Scientist: The target is large ribosomal subunit protein uL23 from Candidatus Magasanikbacteria: MAKVGSSVLVMPLLSEKTTLQETMGQYTFVIEDSATKVEVKKAVTALYGVKPVRVNIVRMDGKQVRFGKRMGQRANYKKAIVTLPKGKQISIHAGV

The starting antibody Fv, numbered sequentially along each chain, is: VH: EVQLVESGGGLVQPGGSLRLSCAASGYTFTKEYSHWVRQAPGKGLEWVGYNFPLIGRTNYNEKFKGRFTISSDKSKNTAYLQMNSLRAEDTAVYYCSRTTAITLSSYWGQGTLVTVSS VL: DIQMTQSPSSLSASVGDRVTITCRASQAILKYLAWYQQKPGKAPKLLIYSASTLQTGVPSRFSGSGSGTDFTLTISSLQPEDFATYYCQERFLSPYTFGQGTKVEIK

All structures and outcomes here are predicted by a model rather than measured.

Light Phe92 in CDR-L3 rests against target Thr19. Which direction does binding move with p.Phe92Leu?

Colleague: Downward, in the prediction, so the starting design remains the current lead. The model cannot place this candidate reliably, so it is only a guess that leucine covers the target's helix less well.

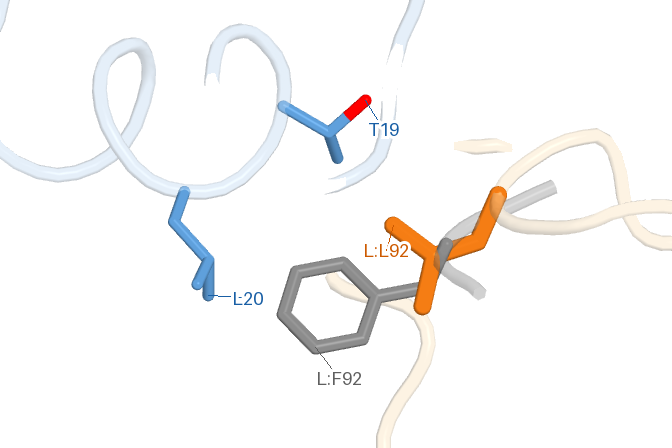
Light p.Phe92Leu is shown near target Thr19 and Leu20, with the old side chain gray, the new one orange and target residues blue. Throughout, dashed lines are the polar contacts of just the one model drawn; some don't hold up in repeat predictions, and the text doesn't count them.

Scientist: Heavy Lys31 in CDR-H1 touches target Val10 and forms a salt bridge with Glu32. Does p.Lys31Met weaken binding?

Colleague: Yes, it is predicted to. No trustworthy pose emerges, but methionine is similarly long and uncharged, which suggests that lysine's amino group matters.

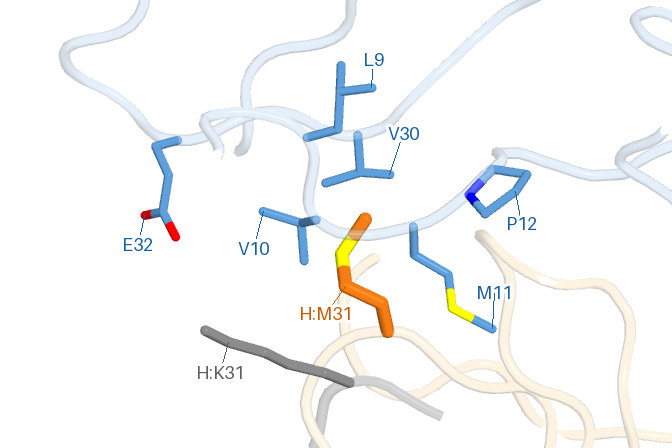
Heavy p.Lys31Met is overlaid on the earlier pose beside target Val10 and Glu32.

Scientist: Heavy Thr100 in CDR-H3 only grazes target Met11. Would p.Thr100Val be a step backward?

Colleague: No, the prediction is more like standing still, and ties are not carried forward. Valine finds no stable contact, so this position probably contributes little directly.

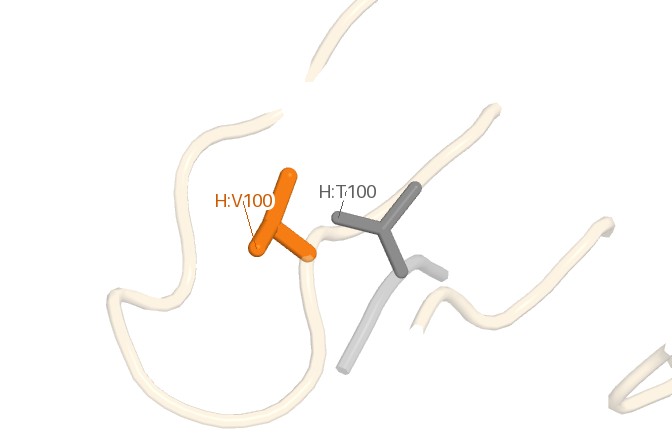
Heavy p.Thr100Val is shown with no target residue close enough to draw.

Scientist: Heavy Ile55 in CDR-H2 leans on target Tyr77. Does p.Ile55Leu gain or lose affinity against the current lead?

Colleague: Neither; predicted affinity is conserved. Leucine meets target Met11 and Val30 instead, apparently trading one hydrophobic contact for another of similar worth.

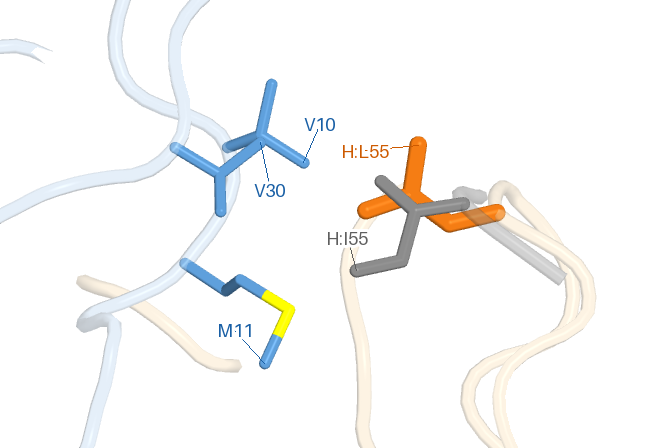
Heavy p.Ile55Leu is shown near target Val10, Met11 and Val30, with the old binder overlaid on the new pose.

Scientist: Heavy Tyr50 in CDR-H2 hydrogen-bonds to the backbone of target Leu14. Is p.Tyr50Thr likely to make the binder stickier?

Colleague: No, binding is expected to be unchanged. The shorter threonine loses that bond and only brushes target Val96, so the bond seems dispensable.

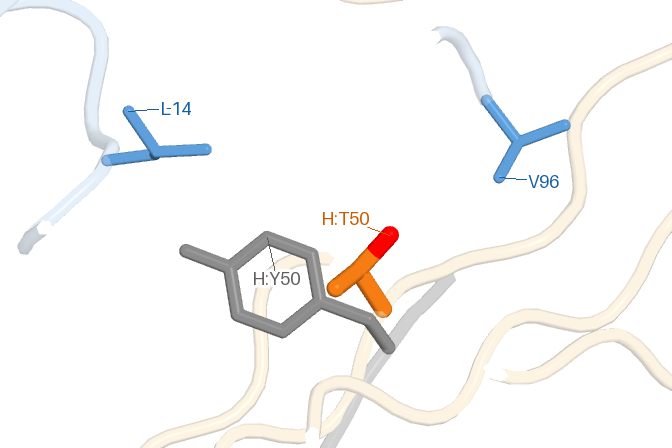
Heavy p.Tyr50Thr is shown with target Leu14 and Val96.

Scientist: Light Ala34 in CDR-L1 just reaches target Gly95. Which way does binding move with p.Ala34Glu?

Colleague: Nowhere; the prediction stays flat. Glutamate only skims target Ala94, and its charge appears to find no partner on the target.

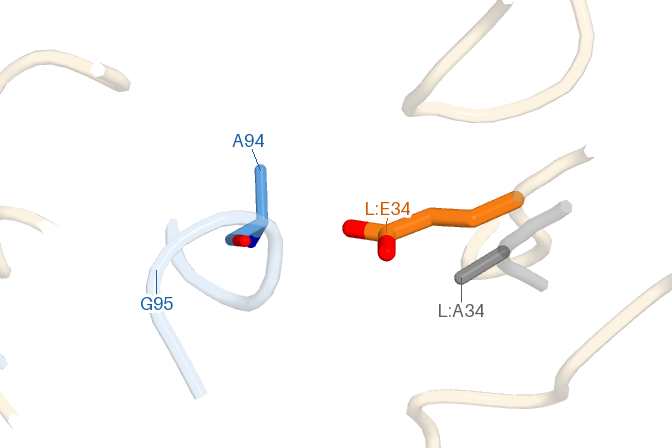
Light p.Ala34Glu is shown beside target Ala94 and Gly95.

Scientist: Back to heavy Lys31, which contacts target Val10 and pairs with Glu32. Does p.Lys31Phe weaken binding?

Colleague: Yes, predicted binding falls sharply. There is no dependable pose to inspect. Like methionine, phenylalanine removes the charge, and its rigid bulk may add a further penalty.

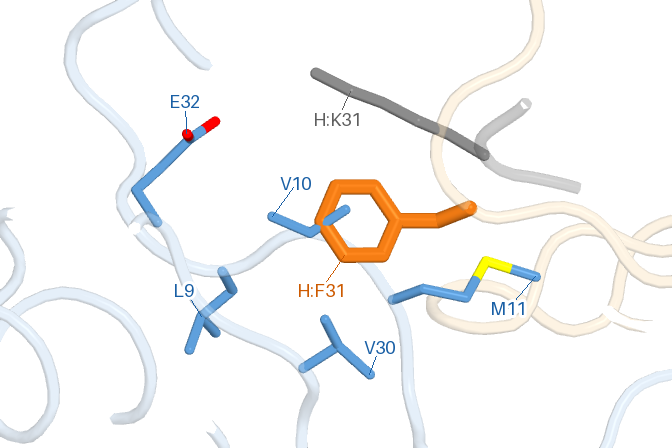
Heavy p.Lys31Phe is overlaid on the earlier pose beside target Val10 and Glu32.

Scientist: Light Arg91 in CDR-L3 lies against target Gly95 and Val96, hydrogen-bonding to the latter's backbone. Does p.Arg91Val gain or lose affinity?

Colleague: Neither, according to the model. Valine contacts target His93 and Gly95 and bonds to His93 through its own backbone. Heavy Thr99 also picks up target Gly95 and Val96, so rearrangement around the target's tail may compensate.

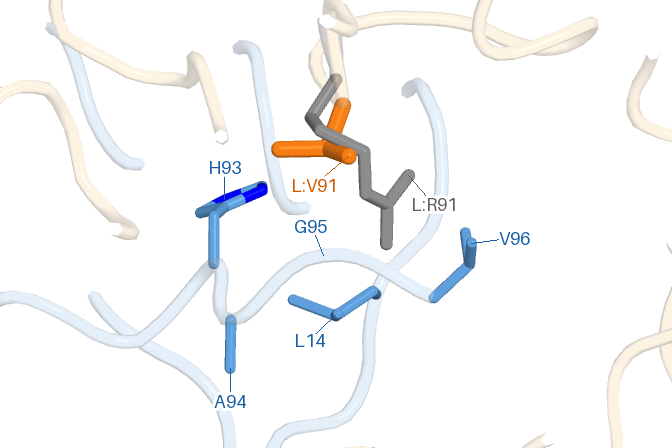
Light p.Arg91Val is shown with target His93, Gly95 and Val96.

Scientist: Heavy Ala101 in CDR-H3 sits against target Met11. Is p.Ala101Ile likely to make a stickier candidate?

Colleague: No, predicted binding holds level. Isoleucine spans target Val10, Met11 and Pro12, and its backbone bonds to Tyr48. Neighbouring heavy Ile102 loses target Val10, though, so the gains may be offset.

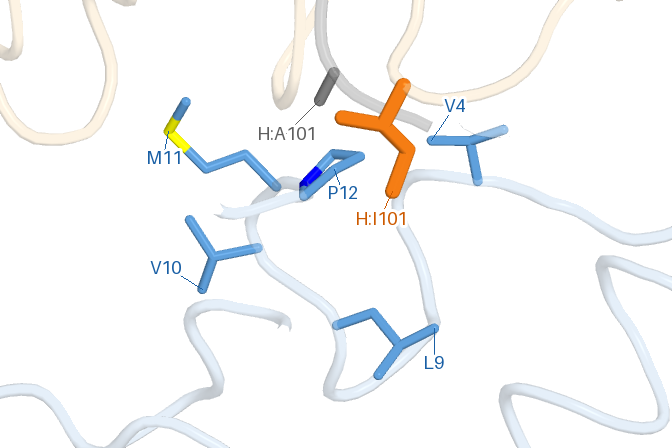
Heavy p.Ala101Ile is shown with target Val10, Met11 and Pro12.

Scientist: Heavy Arg57 in CDR-H2 makes glancing contact with target Leu13, Leu14, Ser15 and Tyr77. Which direction does binding move with p.Arg57Met?

Colleague: Upward, in the prediction, and this candidate becomes the current lead. Methionine settles against target Leu13. A flexible nonpolar side chain probably suits that leucine better than a charged group that is costly to take out of water.

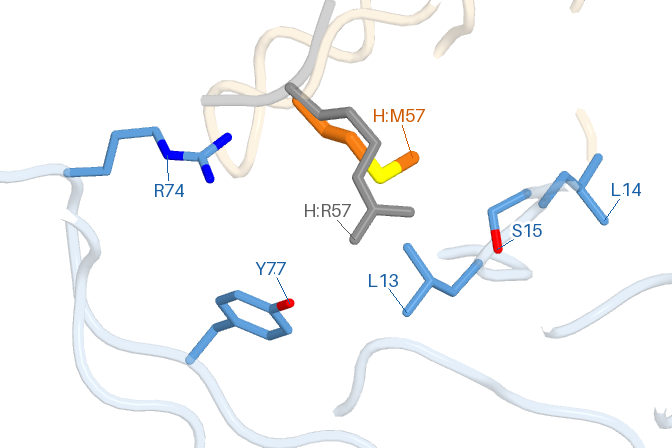
Heavy p.Arg57Met is shown with target Leu13, Leu14, Arg74 and Tyr77.

Scientist: In this lead, light Leu93 in CDR-L3 contacts target Leu20. Does p.Leu93Phe weaken binding?

Colleague: Yes, modelled binding drops. The ring reaches target Glu16, Thr19 and Leu20, while heavy Tyr33 and Tyr50 lose their bonds to target Leu14. The bulk may disturb the wider fit, though the contacts give no clear cause.

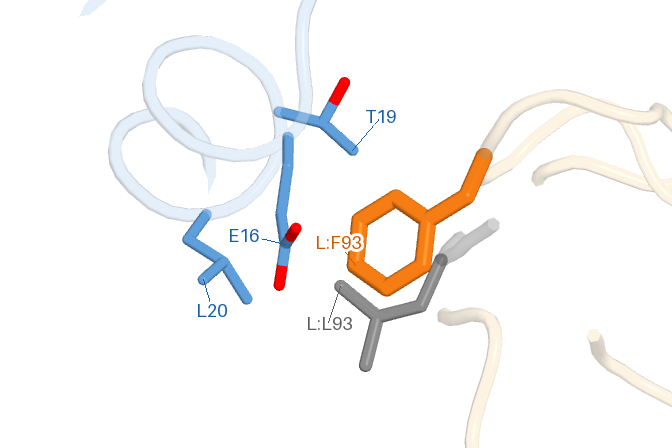
Light p.Leu93Phe is shown with target Glu16, Thr19 and Leu20.

Scientist: Light Phe92 now covers target Thr19, Leu20 and Thr23. Would p.Phe92Arg be a step backward?

Colleague: Yes, predicted binding worsens. Arginine scarcely reaches target Glu16, Thr19 and Leu20, the pose shifts, and heavy Tyr33 loses its bonds to the target backbone. Together with the leucine result, this suggests that the helix favors a broad aromatic face here.

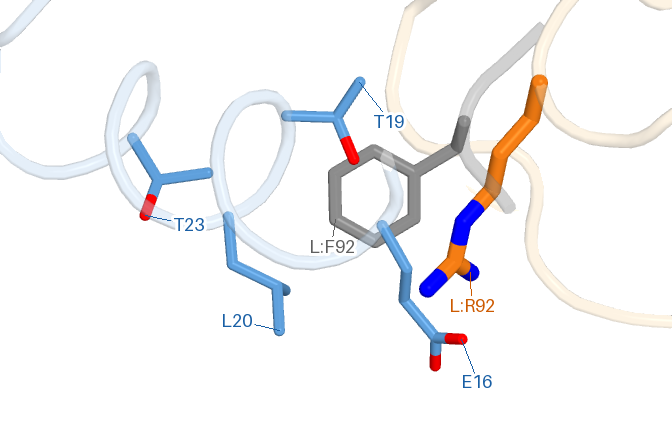
Light p.Phe92Arg is shown with target Glu16, Thr19, Leu20 and Thr23.

Scientist: Heavy Phe52 in CDR-H2 nestles among target Met11, Leu13 and Val30. Does p.Phe52Tyr gain or lose affinity?

Colleague: It loses predicted affinity. Tyrosine keeps the same partners, but light Phe92 loses target Thr23 and light Leu93 loses target Leu20. Accommodating the hydroxyl may loosen the light chain's hold on the helix.

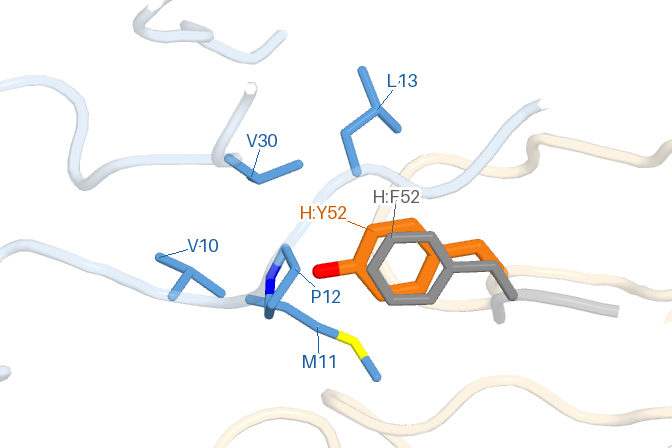
Heavy p.Phe52Tyr is shown with target Met11, Leu13 and Val30.

Scientist: At that same hydrophobic patch, is heavy p.Phe52Trp likely to make the binder stickier?

Colleague: No, it is predicted to be far less sticky. The local partners remain, and the same light-chain contacts go as with tyrosine. The contacts don't explain the steeper drop, but a site with little room beyond phenylalanine would fit both results.

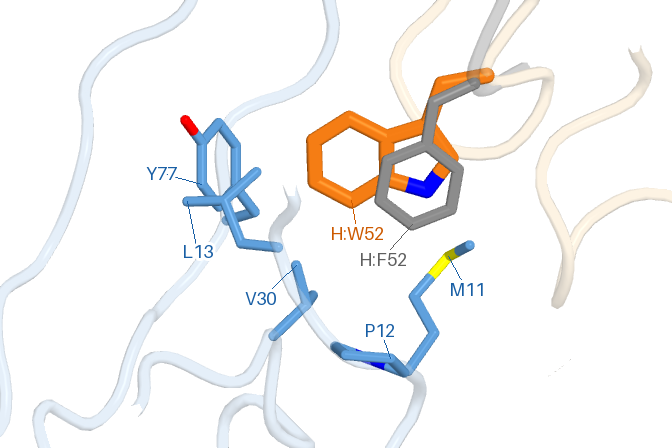
Heavy p.Phe52Trp is shown with target Met11, Leu13, Val30 and Tyr77.

Scientist: Heavy Ile102 in CDR-H3 touches target Met11, Pro12 and Leu47. Which way does binding move with p.Ile102Phe?

Colleague: Upward, the model predicts, making this the current lead, with heavy Met57 retained. Phenylalanine keeps those partners and adds target Leu9, Val10 and Phe29. The pose shifts and heavy Tyr33 and Tyr50 release target Leu14, but fuller coverage of the hydrophobic patch probably outweighs that.

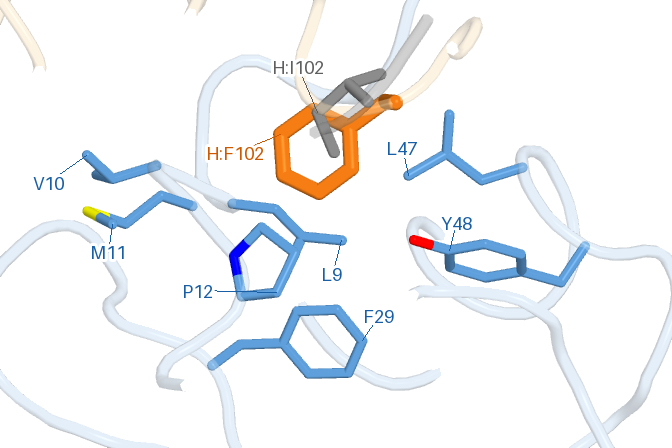
Heavy p.Ile102Phe is shown with target Leu9, Val10, Met11, Pro12, Phe29 and Leu47.

Scientist: Light Arg91 now hydrogen-bonds to the backbone of target Ala94 and, through its own backbone, to target His93. Does p.Arg91Lys weaken binding?

Colleague: No, predicted binding looks unaffected, so arginine stays. Lysine preserves both bonds and adds packing against target Ala94 and Val96. Since valine is also tolerated in the starting design, the position seems permissive.

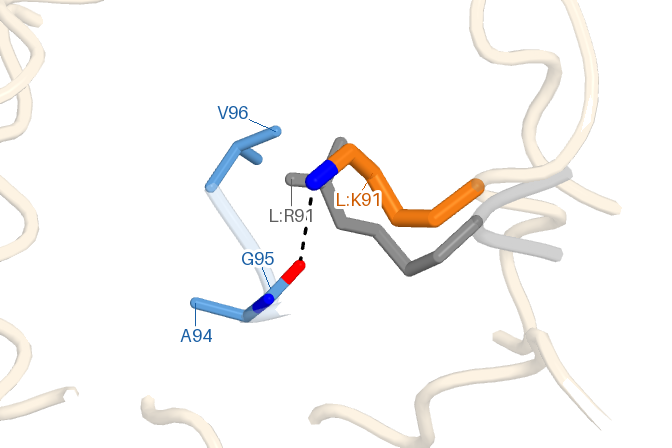
Light p.Arg91Lys is shown with target Ala94, Gly95 and Val96.

Scientist: Heavy Ser97 in CDR-H3 lightly brushes target Val96. Would p.Ser97Asn be a step backward?

Colleague: No, computed binding stands still, and serine stays. Asparagine sits more snugly against target Val96, but heavy Trp108 loses its bond to that residue's backbone, perhaps an even trade.

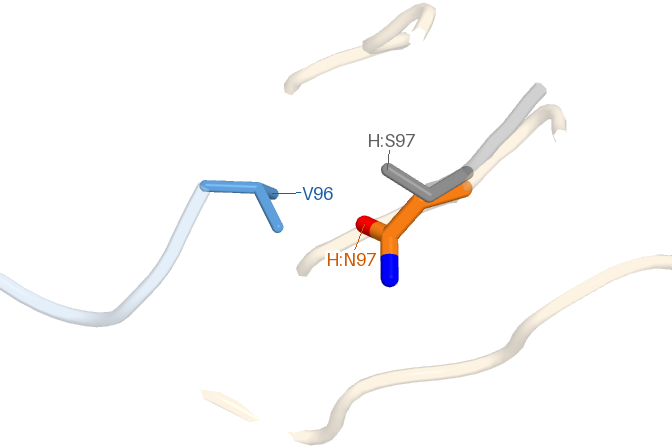
Heavy p.Ser97Asn is shown beside target Val96.

Scientist: Which candidate is best overall?

Colleague: The one carrying heavy p.Arg57Met and p.Ile102Phe. Its predicted binding is far better than the starting design's, with moderate confidence in the modelled interface. Its sequence is: VH: EVQLVESGGGLVQPGGSLRLSCAASGYTFTKEYSHWVRQAPGKGLEWVGYNFPLIGMTNYNEKFKGRFTISSDKSKNTAYLQMNSLRAEDTAVYYCSRTTAFTLSSYWGQGTLVTVSS VL: DIQMTQSPSSLSASVGDRVTITCRASQAILKYLAWYQQKPGKAPKLLIYSASTLQTGVPSRFSGSGSGTDFTLTISSLQPEDFATYYCQERFLSPYTFGQGTKVEIK

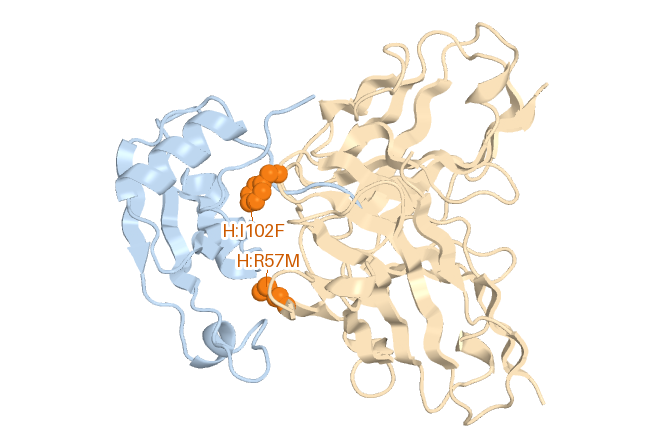
The final complex shows the target in pale blue and the binder in pale orange, with heavy p.Arg57Met and p.Ile102Phe as orange spheres.

Scientist: What does this target want from a binder?

Colleague: The predictions favor well-fitted hydrophobic side chains around target Leu9 through Leu13. That means phenylalanine at heavy 102, also reaching target Phe29 and Leu47, methionine at heavy 57 against target Leu13, and phenylalanine at heavy 52 against target Met11.

They also favor lysine at heavy 31, which pairs with target Glu32 initially and bonds to the backbone of target Ser7 and Leu9 in the final pose. Along the target helix, light Phe92 and Leu93 are preferred over the replacements tried. Framework residues heavy Trp108 and light Tyr36 hold the target's terminal Val96, though no mutation tests them, and nearby changes bring no predicted gain.

The things to avoid are nonpolar replacements at heavy 31, larger rings at heavy 52, loss of the ring at light 92 and an added ring at light 93. Extra contacts at one position do not guarantee better predicted binding, so judge each mutation by the whole interface.